Designing a minibinder against an Idiomarina DUF3293 protein

The binder covered a surface of a DUF3293 domain-containing protein from Idiomarina formed by two helical stretches and their adjoining loops. Small and nonpolar side chains filled its middle, and charged ones lined its edges. The binder, an 85-residue helical protein, met it mainly with its third helix and partly with its fourth. All complexes described here were modeled, so structures and binding outcomes alike are predictions rather than measurements.

Target sequence: MDKQLMQAYQATNYVIDTQPPVTVRIGQSARALLKSATAIRSLSIITGYNPRSHRVSDAVNAAAHQRLRTAIHAVPGADIMATSVAQDPNQQWPDERGFLVANLSMEALSVLARGFDQHAVVWMPAPEFIAEVVVVDSSIA

Starting binder: MKFEELEELFDFAIEEAKGNEKGQIGVIKIFFYIALKIYPSDRDLGDKIITFIWAGIIEADIDEKEKKKLKKKLHKKLKKVLKKQ

A model of the two together, with the target as the first chain:
């Protein structure tokens, strides 16, 4: 992964639309999002915004956001827990809406992200749920 | 064949099968099978087809019980193919 791109992910605030909002950052545990006792094997954050890291219109992003939500509902066992907003603290990149999803496998997550032309996802596996960037758009592949 | 052409063909076939639940299920299965055959040679195209099929299952005029069965069956087949990558 490009050093500058990784730094951008590490700087990003992933604001989860819970009450109150919870901010997730790369390298931090997301266990605060786990309120009670359902066996959750993973959390992930995924977006359909700005495919291939090119800014597109609000209308195009909104349509992709809804199509991503619909596609996630087709994945057995996956549960959309909340919406998310990826925020650039330097305000050099617009907010990107996405979803916090429980129990997507890495395989399904990769299919979804690659299908929406996304370079990476945020992956937070049990038991620590530490947020990490996973590149799904590998130049090797 | 390009993704846009496959998506247009899927939409056309689903519309042609409007009012025919078994026909819509058949179209979904055919396109899903196409994606599985494409995966060894073109992972990107396979992923794109799968994502529009997933959305298509939810949007199709198919009974919810049948959608649930279809989602489960197709997920199982997809998992096997991705495991062999």
């Amino acid at each position: 992964m490009d050093k500058q791109l990784m730094q951008a992910y590490q700087a990003t605030n992933y604001v989860i639309d819970t009450q109150p909002p919870v901010t997730v950052r790369i390298g931090q545990s997301a266990r605060a999002l786990l309120k009670s006792a359902t066996a959750i094997r993973s959390l992930s954050i995924i977006t359909g915004y700005n495919p291939r890291s090119h800014r597109v219109s609000d209308a195009v992003n909104a349509a992709a956001h809804q199509r991503l939500r619909t596609a996630i509902h087709a994945v057995p066992g996956a549960d959309i827990m909340a919406t998310s907003v990826a925020q650039d603290p330097n305000q050099q990149w617009p907010d990107e809406r996405g979803f916090l999803v429980a129990n997507l496998s890495m395989e399904a997550l990769s299919v979804l992200a690659r299908g929406f032309d996304q370079h990476a996802v945020v992956w937070m596996p049990a038991p620590e749920f530490i947020a990490e960037v996973v590149v799904v758009d590998s130049s090797i592949a | 064949m390009k993704f846009e052409e496959l998506e247009e063909l899927f939409d056309f076939a689903i519309e042609e099968a409007k009012g025919n639940e078994k026909g819509q299920i058949g179209v979904i299965k055919i396109f899903f099978y196409i994606a599985l055959k494409i995966y060894p040679s073109d992972r990107d195209l396979g992923d794109k087809i799968i994502t529009f099929i997933w959305a298509g299952i939810i949007e199709a005029d198919i009974d919810e019980k049948e959608k649930k069965k279809l989602k489960k069956k197709l997920h199982k087949k997809l998992k096997k193919v991705l495991k062999k990558q």

Each design was made from the best one so far, the incumbent, and compared with it. All swaps were in the binder.

The first design carried I50M, in helix 3, and predicted affinity fell sharply. I50 had rested against the target's V111, whereas the variant had no reliable docked position. A branched, fairly rigid side chain may suit that spot better than flexible methionine.

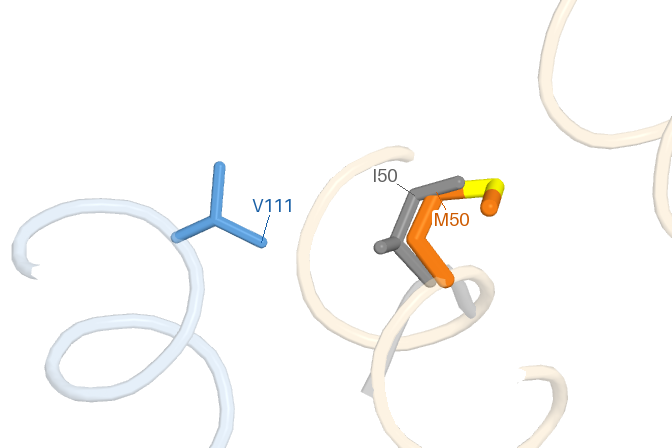
I50M beside target V111, with the old side chain gray, the new one orange and target residues blue. Here and below, any dashes link polar atoms that lie close in one sampled model; the text follows the consensus of the predictions, so the two can differ.

The next design combined E7D in helix 1 with D44Y and A55F in helix 3. Predicted affinity dropped steeply. E7 had made no consistent contact, D44 had formed a salt bridge with target R114, and A55 had touched target T70. No convincing complex emerged. Phenylalanine may have crowded the space alanine occupied, but the three swaps could not be judged separately.

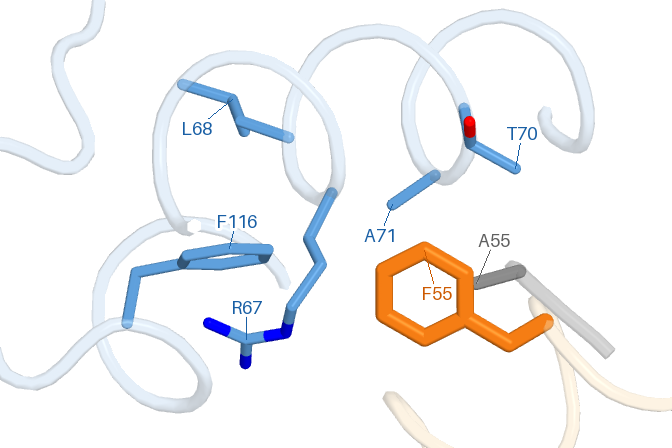
A55F with target R67, L68, T70, A71 and F116.

D47L, in helix 3, brought a large fall in predicted affinity. The aspartate had lain against target V111 and R114 and paired with the arginine's charge. Leucine offers packing but no salt bridge, which may be why the binding mode became uncertain.

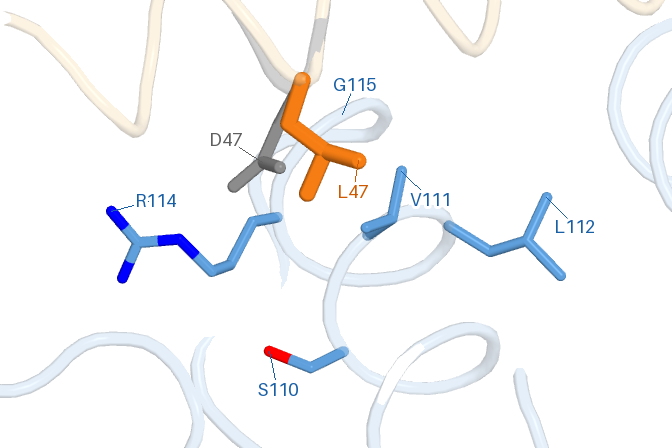
D47L overlaid on the incumbent's pose, near target V111, R114 and G115.

With Y39W in helix 2 and D47E and F52M in helix 3, predicted affinity again fell far. Y39 had only grazed target V111, and F52 had no stable target contact. Glutamate kept the charge that had paired with target R114 but carried it one carbon farther out. The variant could not be placed reliably, and either that extra reach or the other swaps might have been responsible.

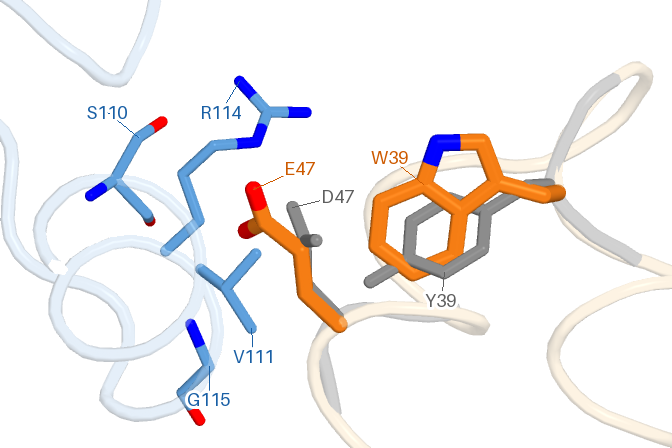
D47E and Y39W overlaid on the incumbent's pose, near target S110, V111 and R114.

R43L, in helix 3, lowered predicted affinity greatly. R43 had hydrogen-bonded to target S110 and lain along target R114, despite their like charges. The leucine variant had no well-defined pose, suggesting that this edge preferred a long, polar side chain.

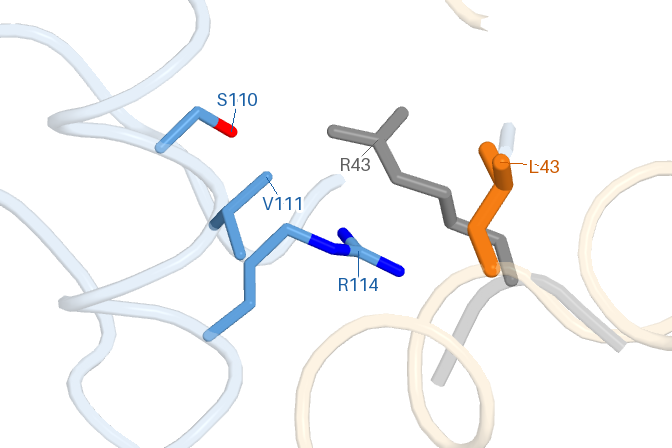
R43L overlaid on the incumbent's pose, near target S110, V111 and R114.

After W54L, also in helix 3, predicted affinity was much lower. The tryptophan had spanned both target helices, touching A71, A74, V75, A108, V111 and L112. Leucine reached only A71 and A74, and the binder's T51 also lost contact with target V111. The smaller side chain apparently could not fill this broad nonpolar patch.

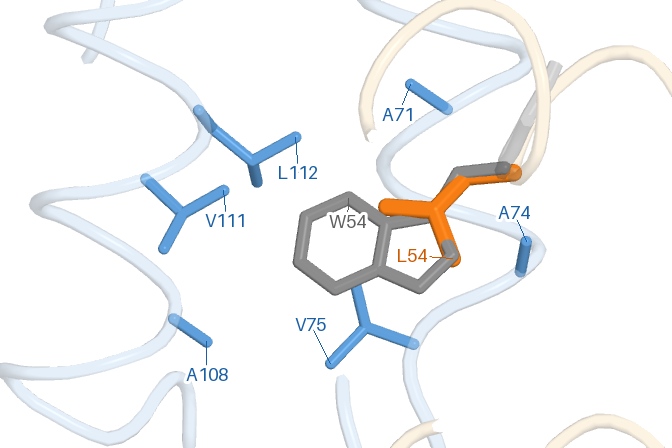
W54L with target A71, A74, V75, A108, V111 and L112.

A design joining I14M in helix 1 to W54F and I58M saw predicted affinity plunge. I14 had no regular target contact, while I58, one turn past W54, had covered target T70, H73 and A74. No dependable pose remained. Phenylalanine's smaller ring plausibly covered less of the patch, though its effect was not isolated.

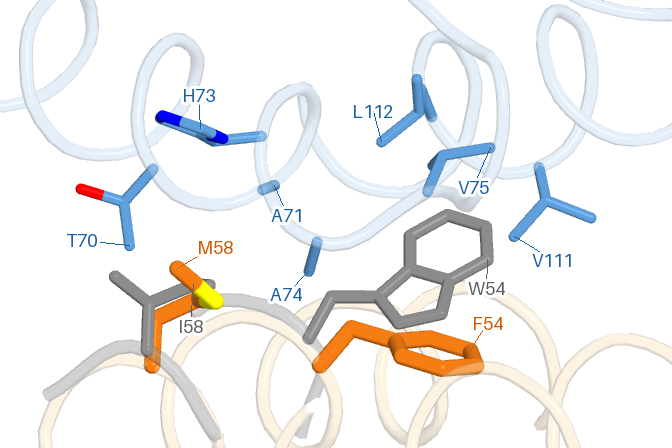
W54F and I58M with target T70, A71, H73, A74, V111 and L112.

W54F, A55L and I58N together also cut predicted affinity heavily, and the docking was unresolved. These swaps shrank the central ring, added bulk by target T70 and put a polar amide where isoleucine had met target H73 and A74. Any of them could have contributed.

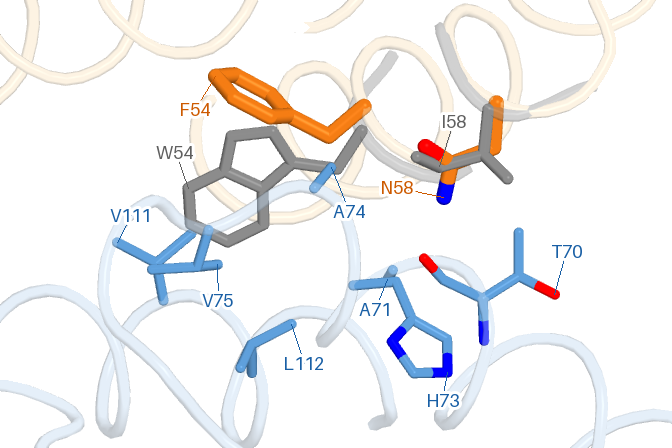
W54F and I58N overlaid on the incumbent's pose, near target T70, H73, A74 and V111.

H75M, in helix 4, produced a steep fall in predicted affinity. The histidine had leaned on target P76, and the variant found no clear placement. Flat rings often stack well on proline, but this lone contact hardly explained so large a loss.

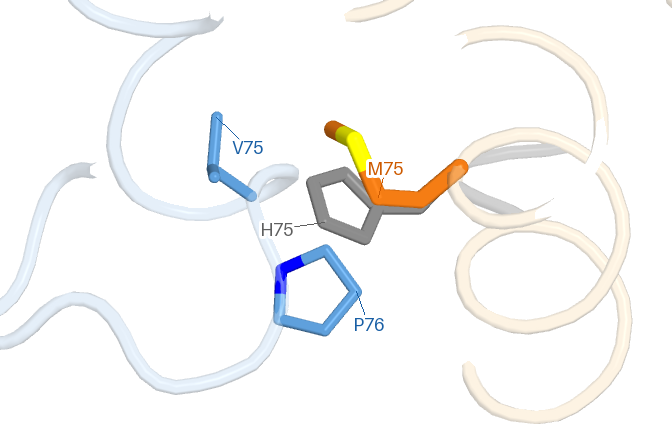
H75M overlaid on the incumbent's pose, near target V75 and P76.

With A55V, predicted affinity rose, and this design became the incumbent. Alanine had touched only target T70, whereas valine reached R67, T70 and A71. Its two extra methyl groups probably filled spare room against the target helix, enough to outweigh the lost contact between binder E59 and target T70.

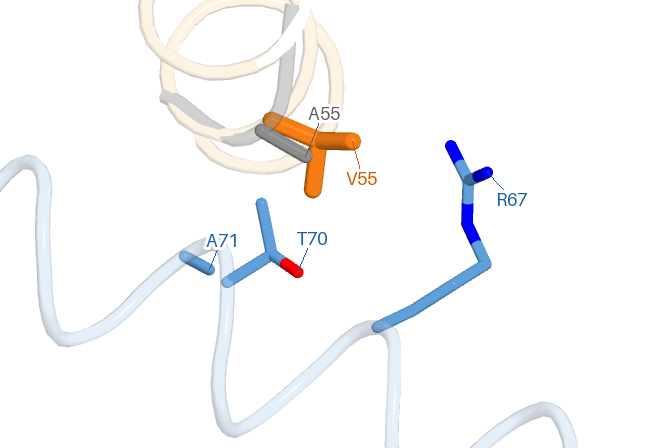
A55V with target R67, T70 and A71.

V55H sent predicted affinity far below the new incumbent's. Valine's fit against target R67, T70 and A71 gave way to an uncertain pose. Histidine was presumably too large or too polar for the space.

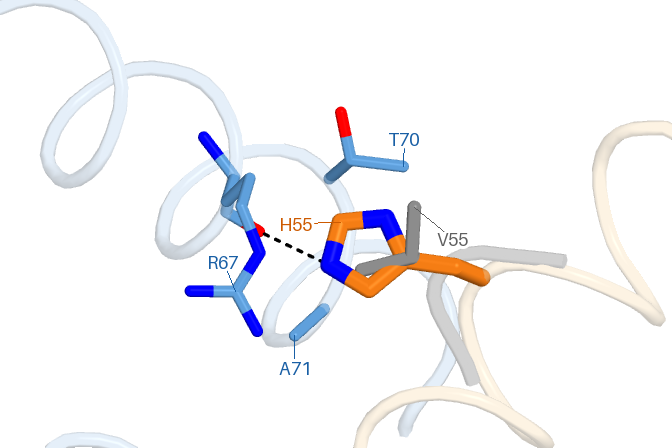
V55H with target R67, T70 and A71.

Predicted affinity fell sharply with K48N, in helix 3. The lysine had formed a salt bridge with target D117, although it also lay near the positive target R52. Asparagine is shorter and neutral, and the variant did not dock convincingly, so the bridge likely mattered more than the repulsion.

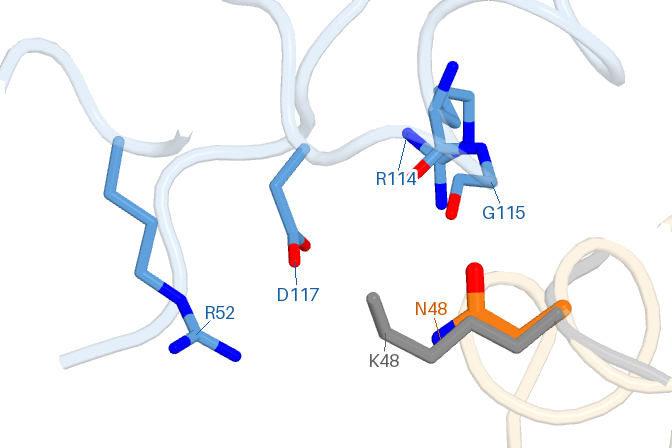
K48N overlaid on the incumbent's pose, near target R52, R114, G115 and D117.

The design with R43K, V55S and I58E had far lower predicted affinity. Lysine preserved the charge beside target R114, while serine and glutamate replaced nonpolar side chains that had covered target R67, T70, A71, H73 and A74. No trustworthy pose was found. Burying polar groups there may have been costly, but no single swap could be blamed.

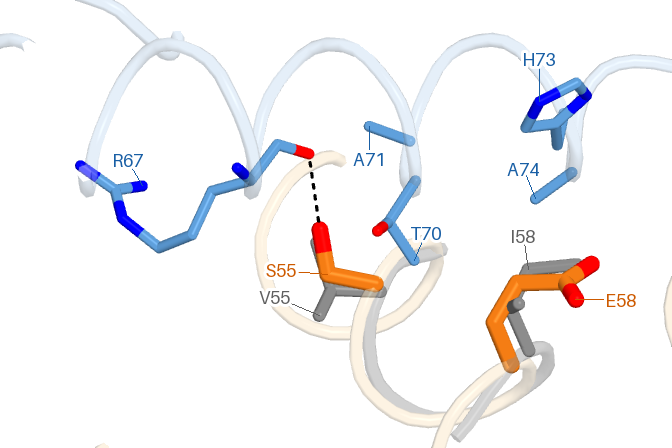
I58E and V55S with target R67, T70, A71, H73 and A74.

W54I caused a large drop in predicted affinity. In the incumbent, tryptophan touched target A71, A74, V75, V111 and L112, while the isoleucine variant had no settled position. Nonpolar character seemed insufficient without the breadth of the indole ring.

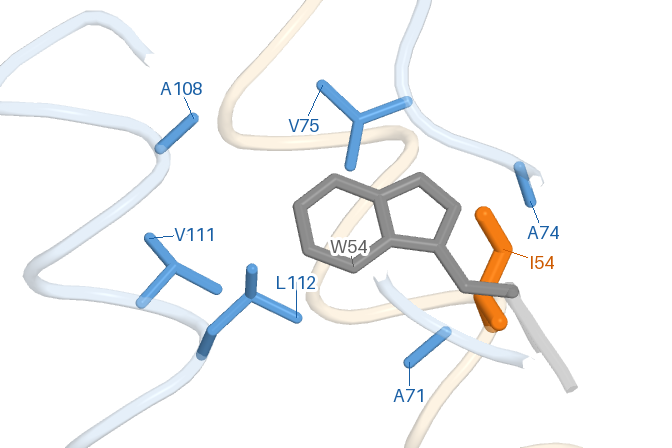
W54I with target A71, A74, V75, A108, V111 and L112.

T51V, in helix 3, raised predicted affinity and was carried forward alongside A55V. Threonine had touched target V111, G115 and F116, and valine kept only F116, so the contacts did not explain the gain. Exchanging a hydroxyl for a methyl may have made the side chain easier to bury in these nonpolar surroundings.

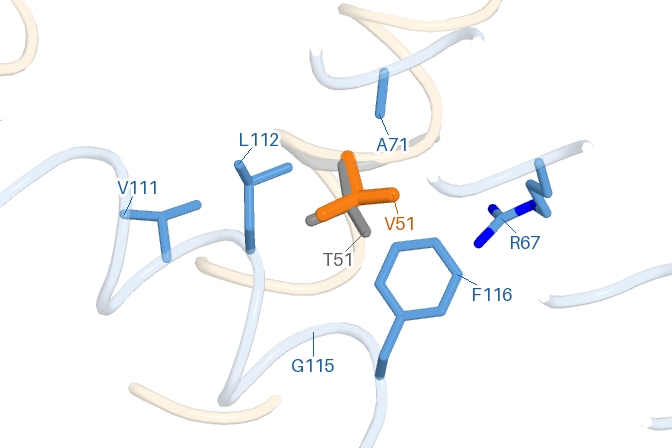
T51V with target V111, L112, G115 and F116.

W54L was then tried on this incumbent, and predicted affinity fell, though less drastically than before. Leucine again held only target A71 and A74, giving up V75, A108, V111 and L112. The binder's V51 gained target G115 and its H75 gained target V75, but its K71 lost a hydrogen bond to the backbone of target H73. These shifts apparently did not make up for the missing ring.

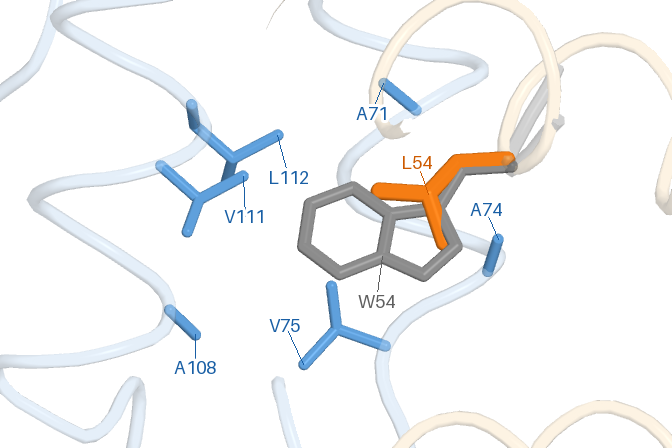
W54L in the V51 background, with target A71, A74, V75, A108, V111 and L112.

A design combining D44K in helix 3 with K72E and K79M in helix 4 showed a rise in predicted affinity and became the incumbent. Position 44 exchanged its salt bridge with target R114 for bridges with target D117 and D137. E72 settled against target P76, which lysine had only brushed. M79 lay on target E107 and A108, where lysine had made no lasting contact, and binder K83 also reached E107. Meanwhile, binder R43 lost its hydrogen bond to target S110 and its packing on R114, and binder W54 lost target A108. Both the new charge pairing and the wider helix 4 contact could have helped, but neither was tested alone.

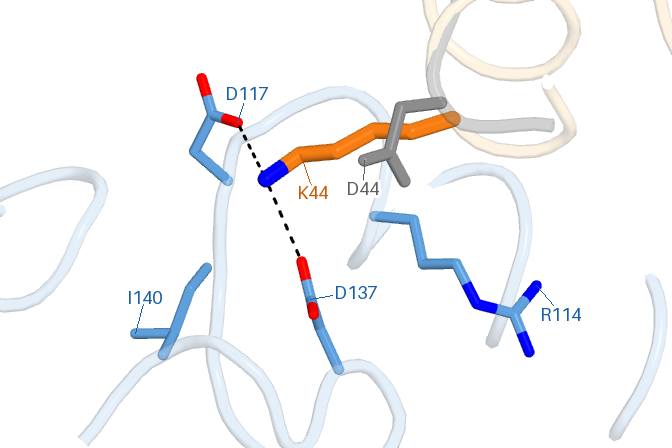
D44K with target R114, D117, D137 and I140.

That design was the best overall, carrying D44K, T51V, A55V, K72E and K79M. Its interface was modeled with confidence, and its predicted affinity was far above that of the start.

Final binder: MKFEELEELFDFAIEEAKGNEKGQIGVIKIFFYIALKIYPSDRKLGDKIIVFIWVGIIEADIDEKEKKKLKEKLHKKLMKVLKKQ

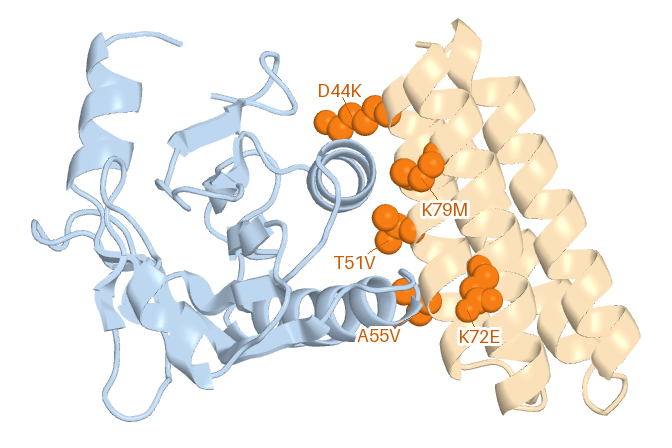
The final complex, with the target pale blue, the binder pale orange and side chains that differ from the start as orange spheres.

The predictions favored a nonpolar center built around tryptophan at binder position 54, covering target A71, A74, V75 and L112. Every smaller replacement lowered predicted affinity. Around it they favored compact, branched side chains: I50 on target V111, V51 on F116, and V55 on T70 and A71. I58, over target T70, H73 and A74, fitted that pattern, although it was only changed in combinations.

At the edge, they favored binder D47 against target R114 and binder K48 against target D117. Binder R43 and H75 were also worth keeping, for less clear reasons. K44 toward target D117 and D137, E72 on target P76 and M79 on target E107 and A108 were supported only as a group. The changes to avoid were shrinking position 54, putting a large or polar ring at 55, using methionine at 50 or 75, and removing the charge at 43, 47 or 48.